Mutational analysis of a nanobody designed against PqqD

The target was coenzyme PQQ synthesis protein D (PqqD) from Novosphingobium, or possibly one domain of it, with the sequence: MGKLVQRAWGMLGSAQENSTLLLNVQAGRYHELNEVASRIWELLAQPIDEDDIVATLEAEYDVPAADCRDQVIAFLRELRERGMLEVV

The starting binder was a 123-residue nanobody with the sequence: QVQLQESGGGLVQAGGSLRLSCTASGRSFSIYSMGWFRQAPGKDREFVAAISRLGLSTDNAGSVKGRFTISRDNAKNTVYLQMNSLKPEDTAVYYCAALSLSDSSDEENARYWGQGTQVTVSS

Predicted starting complex, target first:
């Protein structure tokens, strides 16, 4: 079993047409995810591993596989740095 | 080491727009999240917006929602702040910053700072 990750509990969000807004009420800020990042965020609603995220995006988008994995890795790292990702 | 240079500030009437640029020199621009902060006279420096290393996400102060947009072009080692619908309360010196990971405030995450560029919004 690979490491399972999911989005941090208690995050407030609003889905837009091609983006996602996440509120940090305590800091008076909002975080905006672009279209690809929004799709990854949706997949993180339940525990999932990195390989399954990559496979899902490769099936849904017409992108080179190497670029897809690099973007997933970078985005998950960004979420961890911001405290927005849990390891299950 | 990264050196940051802001440009694009100036005097503008309320309701107007400005685009700030911040160009980085040195290695590894793409390994930093980039941010904009501002400081009005007599006030503490405050967070405006930040953009992730690859531009997949942004973090934004609620006070600039719908008016300011941060973006970056890693091929040009440049981060931008598009400022629309400017108000007199947006008057400040705007600073570009390269951000590293920290468990504290975003200002404490800033590793490198630019010199600042003045934005003045008149009514």
């Amino acid at each position: 079993m690979g490491k399972l990750v999911q989005r941090a509990w208690g995050m407030l969000g609003s889905a837009q047409e091609n983006s996602t807004l996440l509120l940090n009420v305590q800091a008076g800020r909002y975080h905006e995810l672009n279209e690809v990042a929004s799709r990854i965020w949706e997949l993180l609603a339940q525990p999932i591993d990195e390989d399954d995220i990559v496979a899902t995006l490769e099936a849904e988008y017409d992108v080179p596989a190497a670029d897809c994995r690099d973007q997933v890795i970078a985005f998950l790292r960004e979420l961890r740095e911001r405290g927005m990702l849990e390891v299950v | 080491q990264v050196q940051l240079q802001e440009s694009g500030g100036g005097l503008v009437q309320a309701g107007g727009s400005l685009r700030l640029s911040c160009t980085a020199s040195g290695r590894s621009f793409s390994i930093y999240s980039m941010g904009w902060f501002r400081q009005a006279p007599g006030k503490d420096r405050e967070f405006v917006a930040a953009i992730s290393r690859l531009g997949l996400s942004t973090d934004n102060a609620g006070s600039v929602k719908g008016r300011f947009t941060i973006s970056r072009d890693n091929a040009k080692n440049t981060v931008y702040l598009q400022m629309n619908s400017l108000k007199p309360e947006d008057t400040a010196v705007y600073y570009c910053a390269a951000l590293s990971l920290s468990d504290s405030s975003d200002e404490e995450n800033a590793r490198y700072w630019g010199q600042g560029t003045q934005v003045t919004v008149s009514s």

Residues are numbered sequentially along each chain, rather than by an antibody scheme. The site on the target comprised a strand bearing Arg29 to Leu33, the loop residue Asn34, and a neighboring helix presenting Phe75, Glu78 and Arg82. The nanobody's CDR2 and adjoining framework ran alongside the strand, with its Leu56, Thr58 and Asn60 forming backbone hydrogen bonds to the target's Asn34, Glu32 and Tyr30, respectively.

All structures and binding outcomes described here were predicted by computer, not measured. Every mutation was made in the binder, and each candidate was built from and compared with the baseline, the best design up to that point.

1. The first candidate carried L54F in CDR2, where leucine only grazed the target's Ala74 and Glu78. Predicted affinity rose, and the candidate became the baseline. Phe54 packed against the target's Gln71 and Ala74, although binder Asn60 lost a hydrogen bond to the backbone of target Tyr30. The broader ring probably covered helix surface that leucine had left exposed.

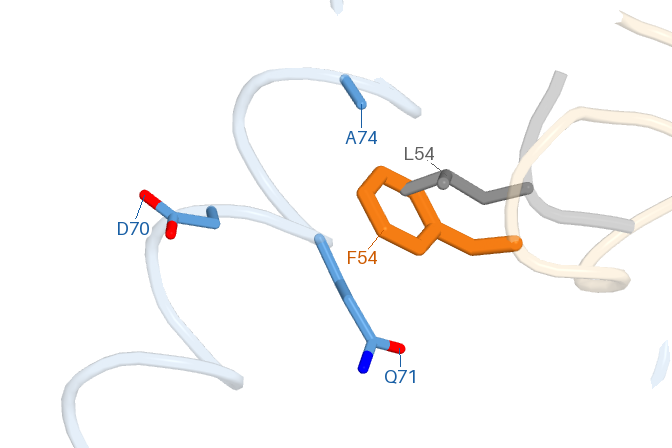
L54F beside target Asp70, Gln71 and Ala74, with the old side chain in gray, the new one in orange and target residues in blue. These views use one predicted model apiece and draw its polar contacts as dashes; only those that persist from model to model count as bonds in the text.

2. R53K, G55L and D59T were combined in CDR2. Arg53 lay near the like charge of the target's Arg77, Gly55 brushed its Asn34, and Asp59 formed a salt bridge with its Arg82. The combination was predicted to be severely damaging and was discarded. No reliable binding mode emerged; crowding at position 55 and loss of the salt bridge were both plausible causes.

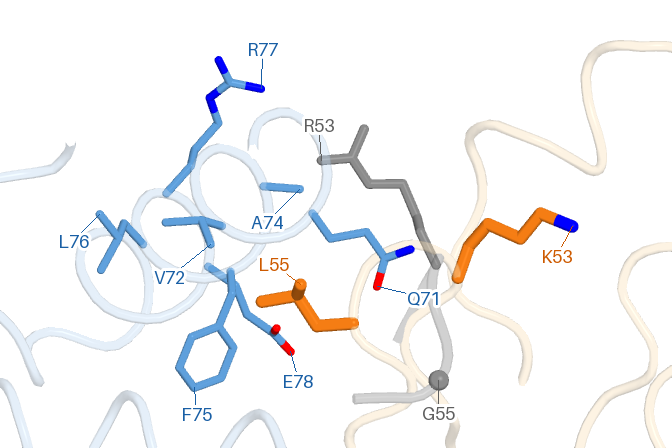
G55L and R53K overlaid on the earlier pose, near target Gln71, Phe75, Arg77 and Glu78.

3. F54T and D59H in CDR2 were paired with D106W in CDR3. Phe54 rested on the target's Gln71 and Ala74, Asp59 paired with its Arg82, and Asp106 had no consistent partner. Predicted affinity fell sharply, and the baseline stood. The complex could not be modelled with confidence, perhaps because ring packing and a charge pair were removed together.

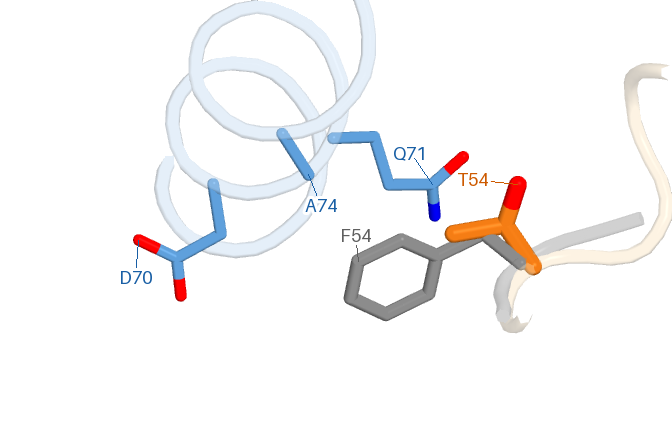
F54T superposed on the earlier pose, with target Asp70, Gln71 and Ala74.

4. This candidate joined S52K in CDR2 to S102D and D103G in CDR3. Ser52 lightly touched the target's Glu78, Ser102 hydrogen-bonded to its Glu81, and Asp103 skirted its Glu81 and Arg82. The set was computed to be highly unfavorable and was dropped. The binder's placement became uncertain. Asp102 may have repelled target Glu81, or Lys52 may have lacked room.

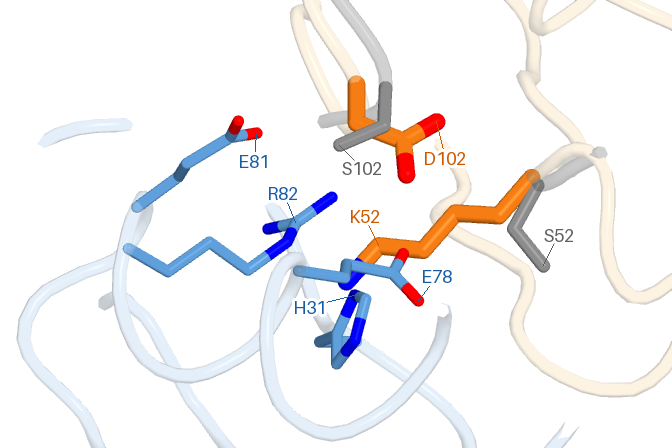
S102D and S52K laid onto the earlier pose, with target His31, Glu78, Glu81 and Arg82.

5. D103Y alone replaced the aspartate that marginally contacted the target's Glu81 and Arg82. It was predicted to be tolerated, without a gain, and was not retained. Tyr103 packed on both residues, while the target's Arg29 gained a salt bridge with binder Asp106 and lost a backbone hydrogen bond from binder Ser105. The added contact evidently brought little net benefit.

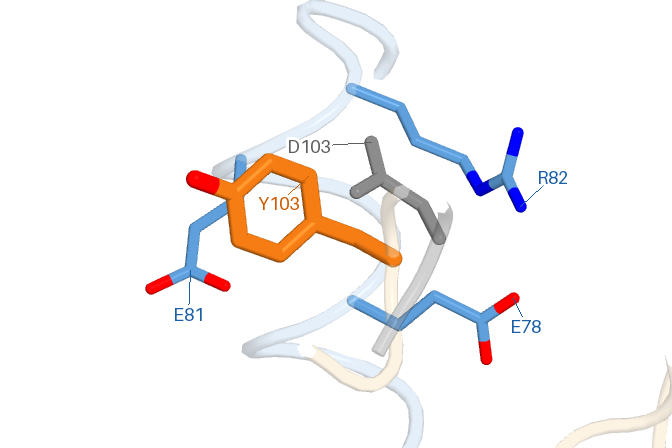
D103Y next to target Glu78, Glu81 and Arg82.

6. L56Q altered the CDR2 leucine that packed on the target's Phe75 and shared a backbone hydrogen bond with its Asn34. Predicted affinity fell steeply, so leucine stayed. No dependable pose was found, suggesting that a polar amide was a poor substitute for hydrocarbon against the target's aromatic ring.

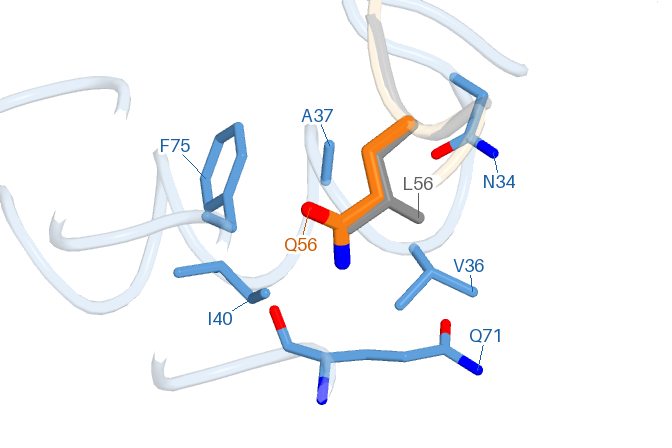
L56Q overlaid on the earlier pose, among target Asn34, Val36, Ala37, Ile40, Gln71 and Phe75.

7. S52R, G55E and L56W were introduced together. Ser52 and Gly55 made faint contact with the target's Glu78 and Asn34, respectively, while Leu56 engaged its Asn34 and Phe75. The candidate was computed to be strongly unfavorable and was set aside. It yielded no credible complex. Every substitution added bulk to CDR2, but their individual effects could not be separated.

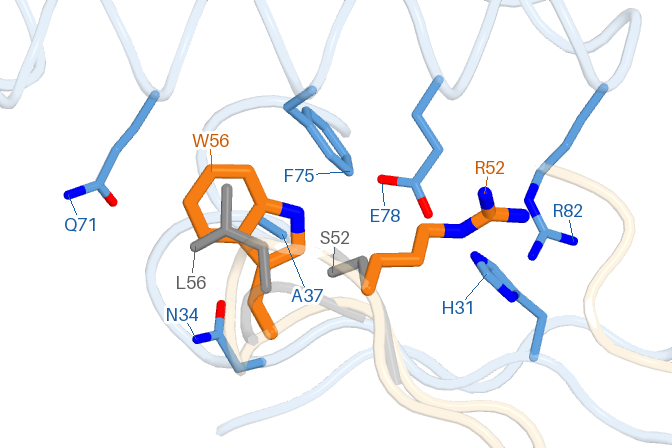
L56W and S52R placed on the earlier pose, near target His31, Asn34, Phe75, Glu78 and Arg82.

8. G55P changed only the glycine at the edge of the target's Asn34. This was predicted to be very damaging, and glycine was kept. The binder no longer adopted a well-defined pose. Since glycine made so little contact, its value probably lay in its small size or in backbone angles that proline cannot adopt.

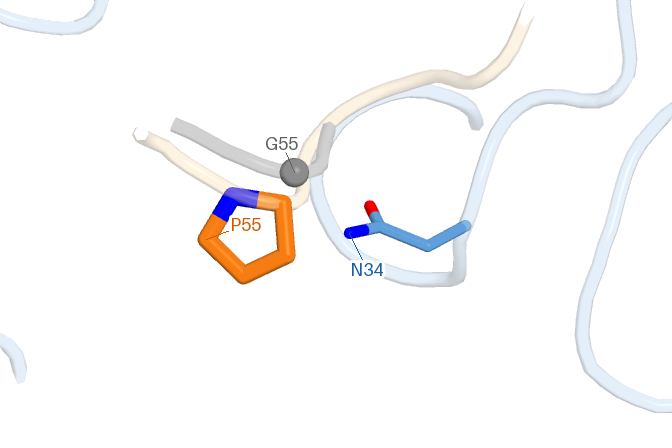
G55P beside target Asn34.

9. L56R put a charged side chain in place of the leucine contacting the target's Phe75 and Asn34. A large fall in predicted affinity left the baseline unchanged. As with glutamine, no convincing binding mode remained, consistent with a cost for burying a strongly polar group here.

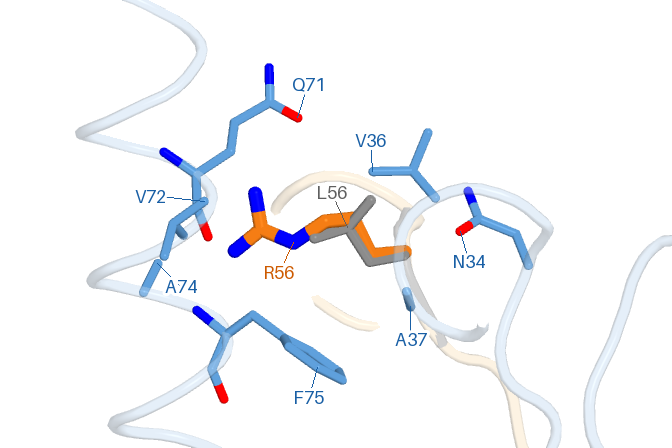
L56R superposed on the earlier pose, near target Asn34, Val36, Val72 and Phe75.

10. S52F, D103Y and S105E were tested together. Ser52 grazed the target's Glu78, Asp103 grazed its Glu81 and Arg82, and Ser105 in CDR3 hydrogen-bonded to its Arg29. The result was computed to be unfavorable and was not adopted. Phe52 packed on the target's Phe75, Glu78 and Arg82, Tyr103 lay on its Glu81 and Arg82, and binder Asn60 regained its bond to target Tyr30, but Glu105 found no stable partner. Because D103Y alone had been neutral, bulk at 52 or the lost bonding at 105 was the likelier cause.

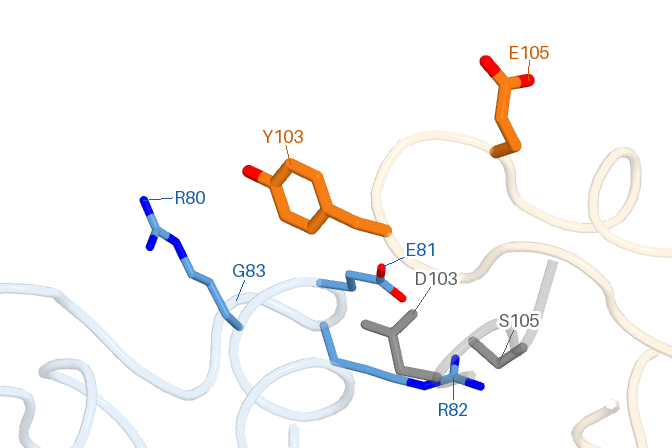
D103Y and S105E, with the old binder laid onto the new pose, near target Arg80, Glu81, Arg82 and Gly83.

11. The next candidate combined L56W, S57I and D103Y. Leu56 contacted the target's Asn34 and Phe75, Ser57 in CDR2 packed on its His31 and hydrogen-bonded to its Glu78, and Asp103 lay at the fringe of its Glu81 and Arg82. The combination was predicted to be advantageous, and all three mutations entered the baseline. Trp56 kept the backbone bond, packed among the target's Asn34, Val36, Ala37, Ile40, Gln71, Val72 and Phe75, and hydrogen-bonded to its Gln71. Ile57 contacted the target's His31, Leu33, Phe75, Arg82 and Met84, and Tyr103 its Glu81. Binder Arg53 gained a backbone hydrogen bond to target Glu78, while binder Thr58, Asn60 and Ser105 lost some contact with the strand. Fuller hydrophobic burial by CDR2 probably outweighed these losses, although neither Trp56 nor Ile57 could be credited alone.

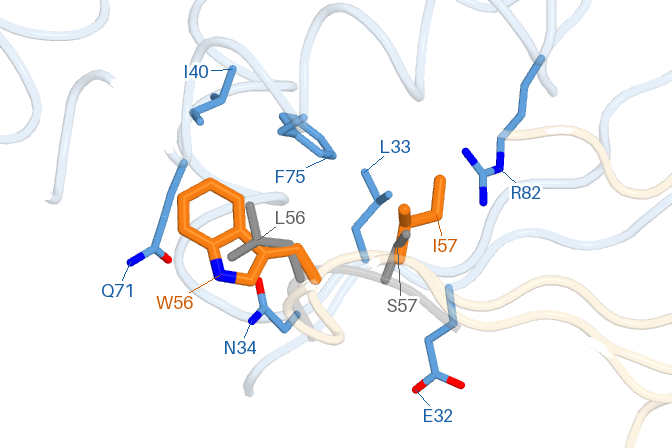
L56W and S57I among target Glu32, Leu33, Asn34, Ile40, Gln71, Phe75 and Arg82.

12. S105D replaced the serine hydrogen-bonded to the target's Arg29. Predicted affinity was essentially unchanged, and serine remained. Asp105 packed on that arginine and formed a salt bridge with it, while binder Asp59 lost packing on target Arg82. The new ion pair may have barely repaid the cost of displacing water from its charges.

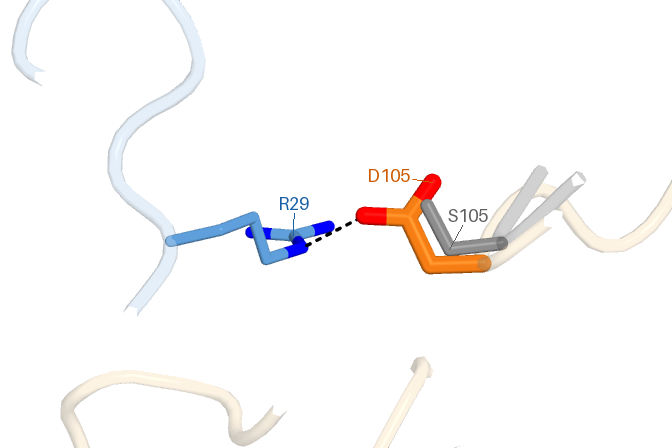
S105D with target Arg29.

13. Y103D reverted the tyrosine that rested on the target's Glu81. The reversion was computed to be neutral, so the baseline kept tyrosine. Asp103 scarcely reached that glutamate. Together with candidate 5, this pointed to positions 56 and 57 as the source of the gain in candidate 11.

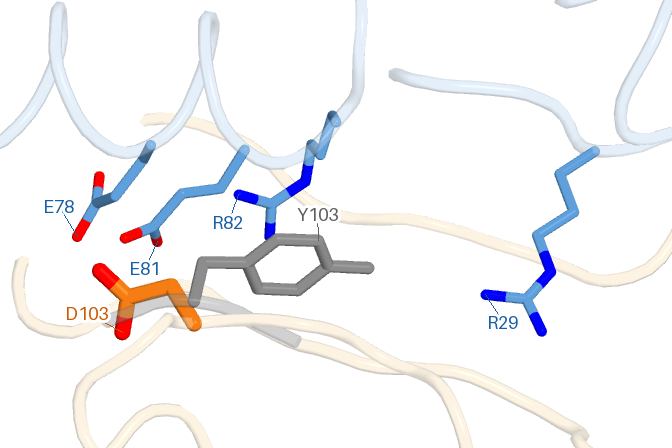
Y103D near target Arg29, Glu78, Glu81 and Arg82.

14. S52G was paired with L99S in CDR3. Ser52 by then packed on the target's Glu78, whereas Leu99 made no lasting target contact. Predicted affinity rose, and both mutations were carried forward. Gly52 only brushed the target's Glu78 and Arg82, Ser99 made no steady contact, and binder Trp56 lost its hydrogen bond to target Gln71. The contacts did not explain the gain, which may have reflected relieved crowding or altered loop shape.

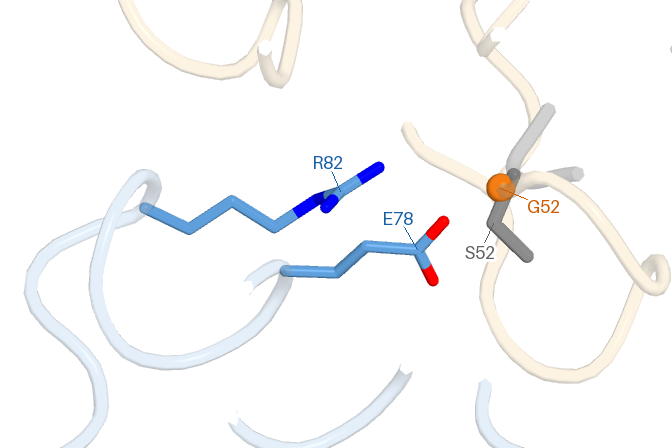
S52G beside target Glu78 and Arg82.

15. G55L was now examined alone, at the glycine that still lightly touched the target's Asn34. The mutation was computed to be highly unfavorable and was rejected. No trustworthy pose was obtained. As with proline, the likely problem was too little space or a backbone conformation best suited to glycine.

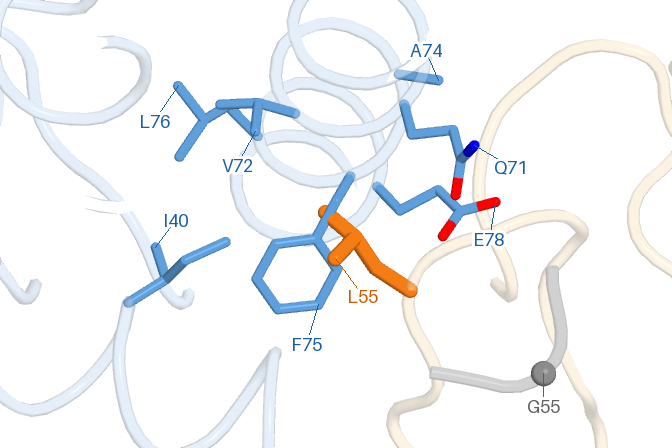
G55L overlaid on the earlier pose, near target Ile40, Gln71, Val72, Ala74, Phe75 and Glu78.

16. S105I replaced a serine whose contact with the target's Arg29 had become slight. It was predicted to be advantageous and defined the new baseline. Ile105 itself hardly touched that arginine, but binder Ile57 gained packing on target Glu78, and binder Tyr103 on target Ala74 and Arg77. The effect therefore appeared indirect, perhaps through a repositioning of CDR3.

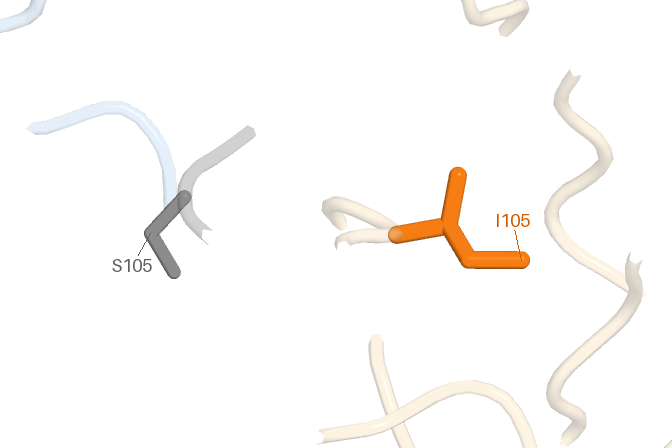
S105I, with the old binder laid onto the new pose and no target residue close enough to be drawn.

17. S102V changed a serine at the margin of the target's Glu81. The substitution was predicted to be tolerated but no better, and was not kept. Val102 remained equally peripheral, so its hydrophobic side chain probably had little to bury against.

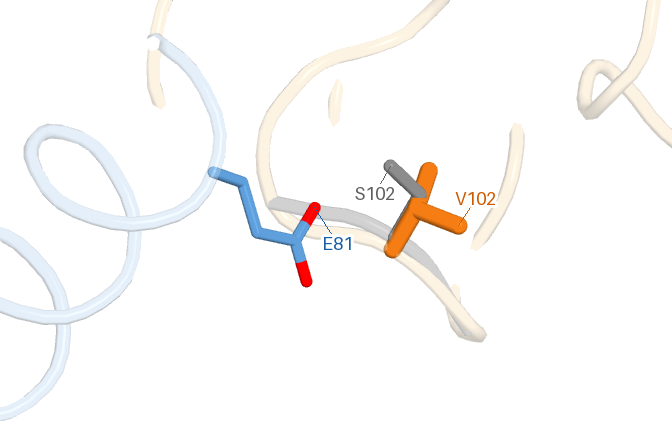
S102V next to target Glu81.

18. D59P removed the aspartate that hydrogen-bonded to the target's His31 and both packed and formed a salt bridge with its Arg82. Predicted affinity fell drastically, and aspartate was retained. The complex could not be placed reliably. Loss of the carboxylate would also fit the threonine and histidine candidates, although proline may additionally have distorted the backbone beside the target strand.

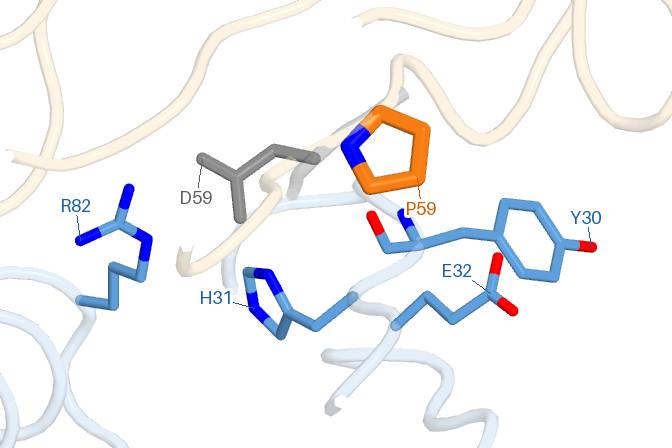
D59P laid onto the earlier pose, with target Tyr30, His31, Glu32 and Arg82.

19. W56G removed the tryptophan side chain that packed among the target's Asn34, Val36, Ile40, Gln71, Val72 and Phe75 and, in this baseline, again hydrogen-bonded to its Gln71. The change was predicted to be severely damaging and was discarded. Gly56 kept only the backbone bond to target Asn34, while binder Phe54 lost packing on target Gln71 and binder Tyr103 lost a backbone bond to target Arg82. Backbone pairing apparently could not compensate for an empty pocket.

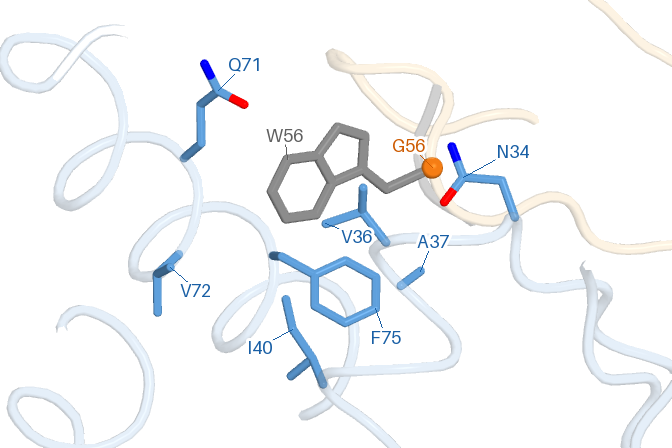
W56G among target Asn34, Val36, Ala37, Ile40, Gln71, Val72 and Phe75.

The best design overall was candidate 16, carrying S52G, L54F, L56W, S57I, L99S, D103Y and S105I. Its interface was modelled with confidence, and its predicted binding was far better than that of the starting nanobody. Its sequence was: QVQLQESGGGLVQAGGSLRLSCTASGRSFSIYSMGWFRQAPGKDREFVAAIGRFGWITDNAGSVKGRFTISRDNAKNTVYLQMNSLKPEDTAVYYCAASSLSYSIDEENARYWGQGTQVTVSS

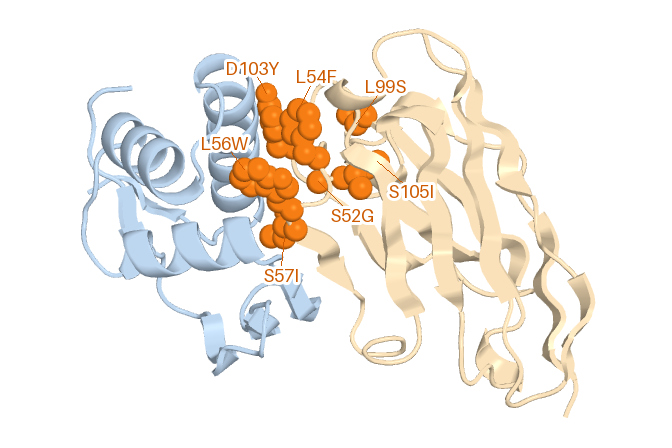
The final complex, with the target in pale blue, the binder in pale orange and side chains differing from the start as orange spheres.

Overall, the predictions favored an interface carried by CDR2, with the backbone of binder residues 56, 58 and 60 paired to the target's Asn34, Glu32 and Tyr30. Position 56 called for a large hydrophobic side chain, with tryptophan filling the pocket lined by the target's Val36, Ile40, Val72 and Phe75. The preferred design also placed isoleucine at 57 against the target's Leu33, Phe75 and Met84, an aromatic ring at 54 on its Gln71 and Ala74, and aspartate at 59 against its His31 and Arg82. Glycine was favored at 55, and a small residue appeared preferable at 52, although that position was never varied alone. CDR3 was more permissive at 102 and 103, and isoleucine at 105 seemed to help indirectly. The predictions argued against glutamine, arginine or glycine at 56, against replacing Gly55 or Asp59, and against assuming that an extra contact or salt bridge at the periphery would strengthen binding.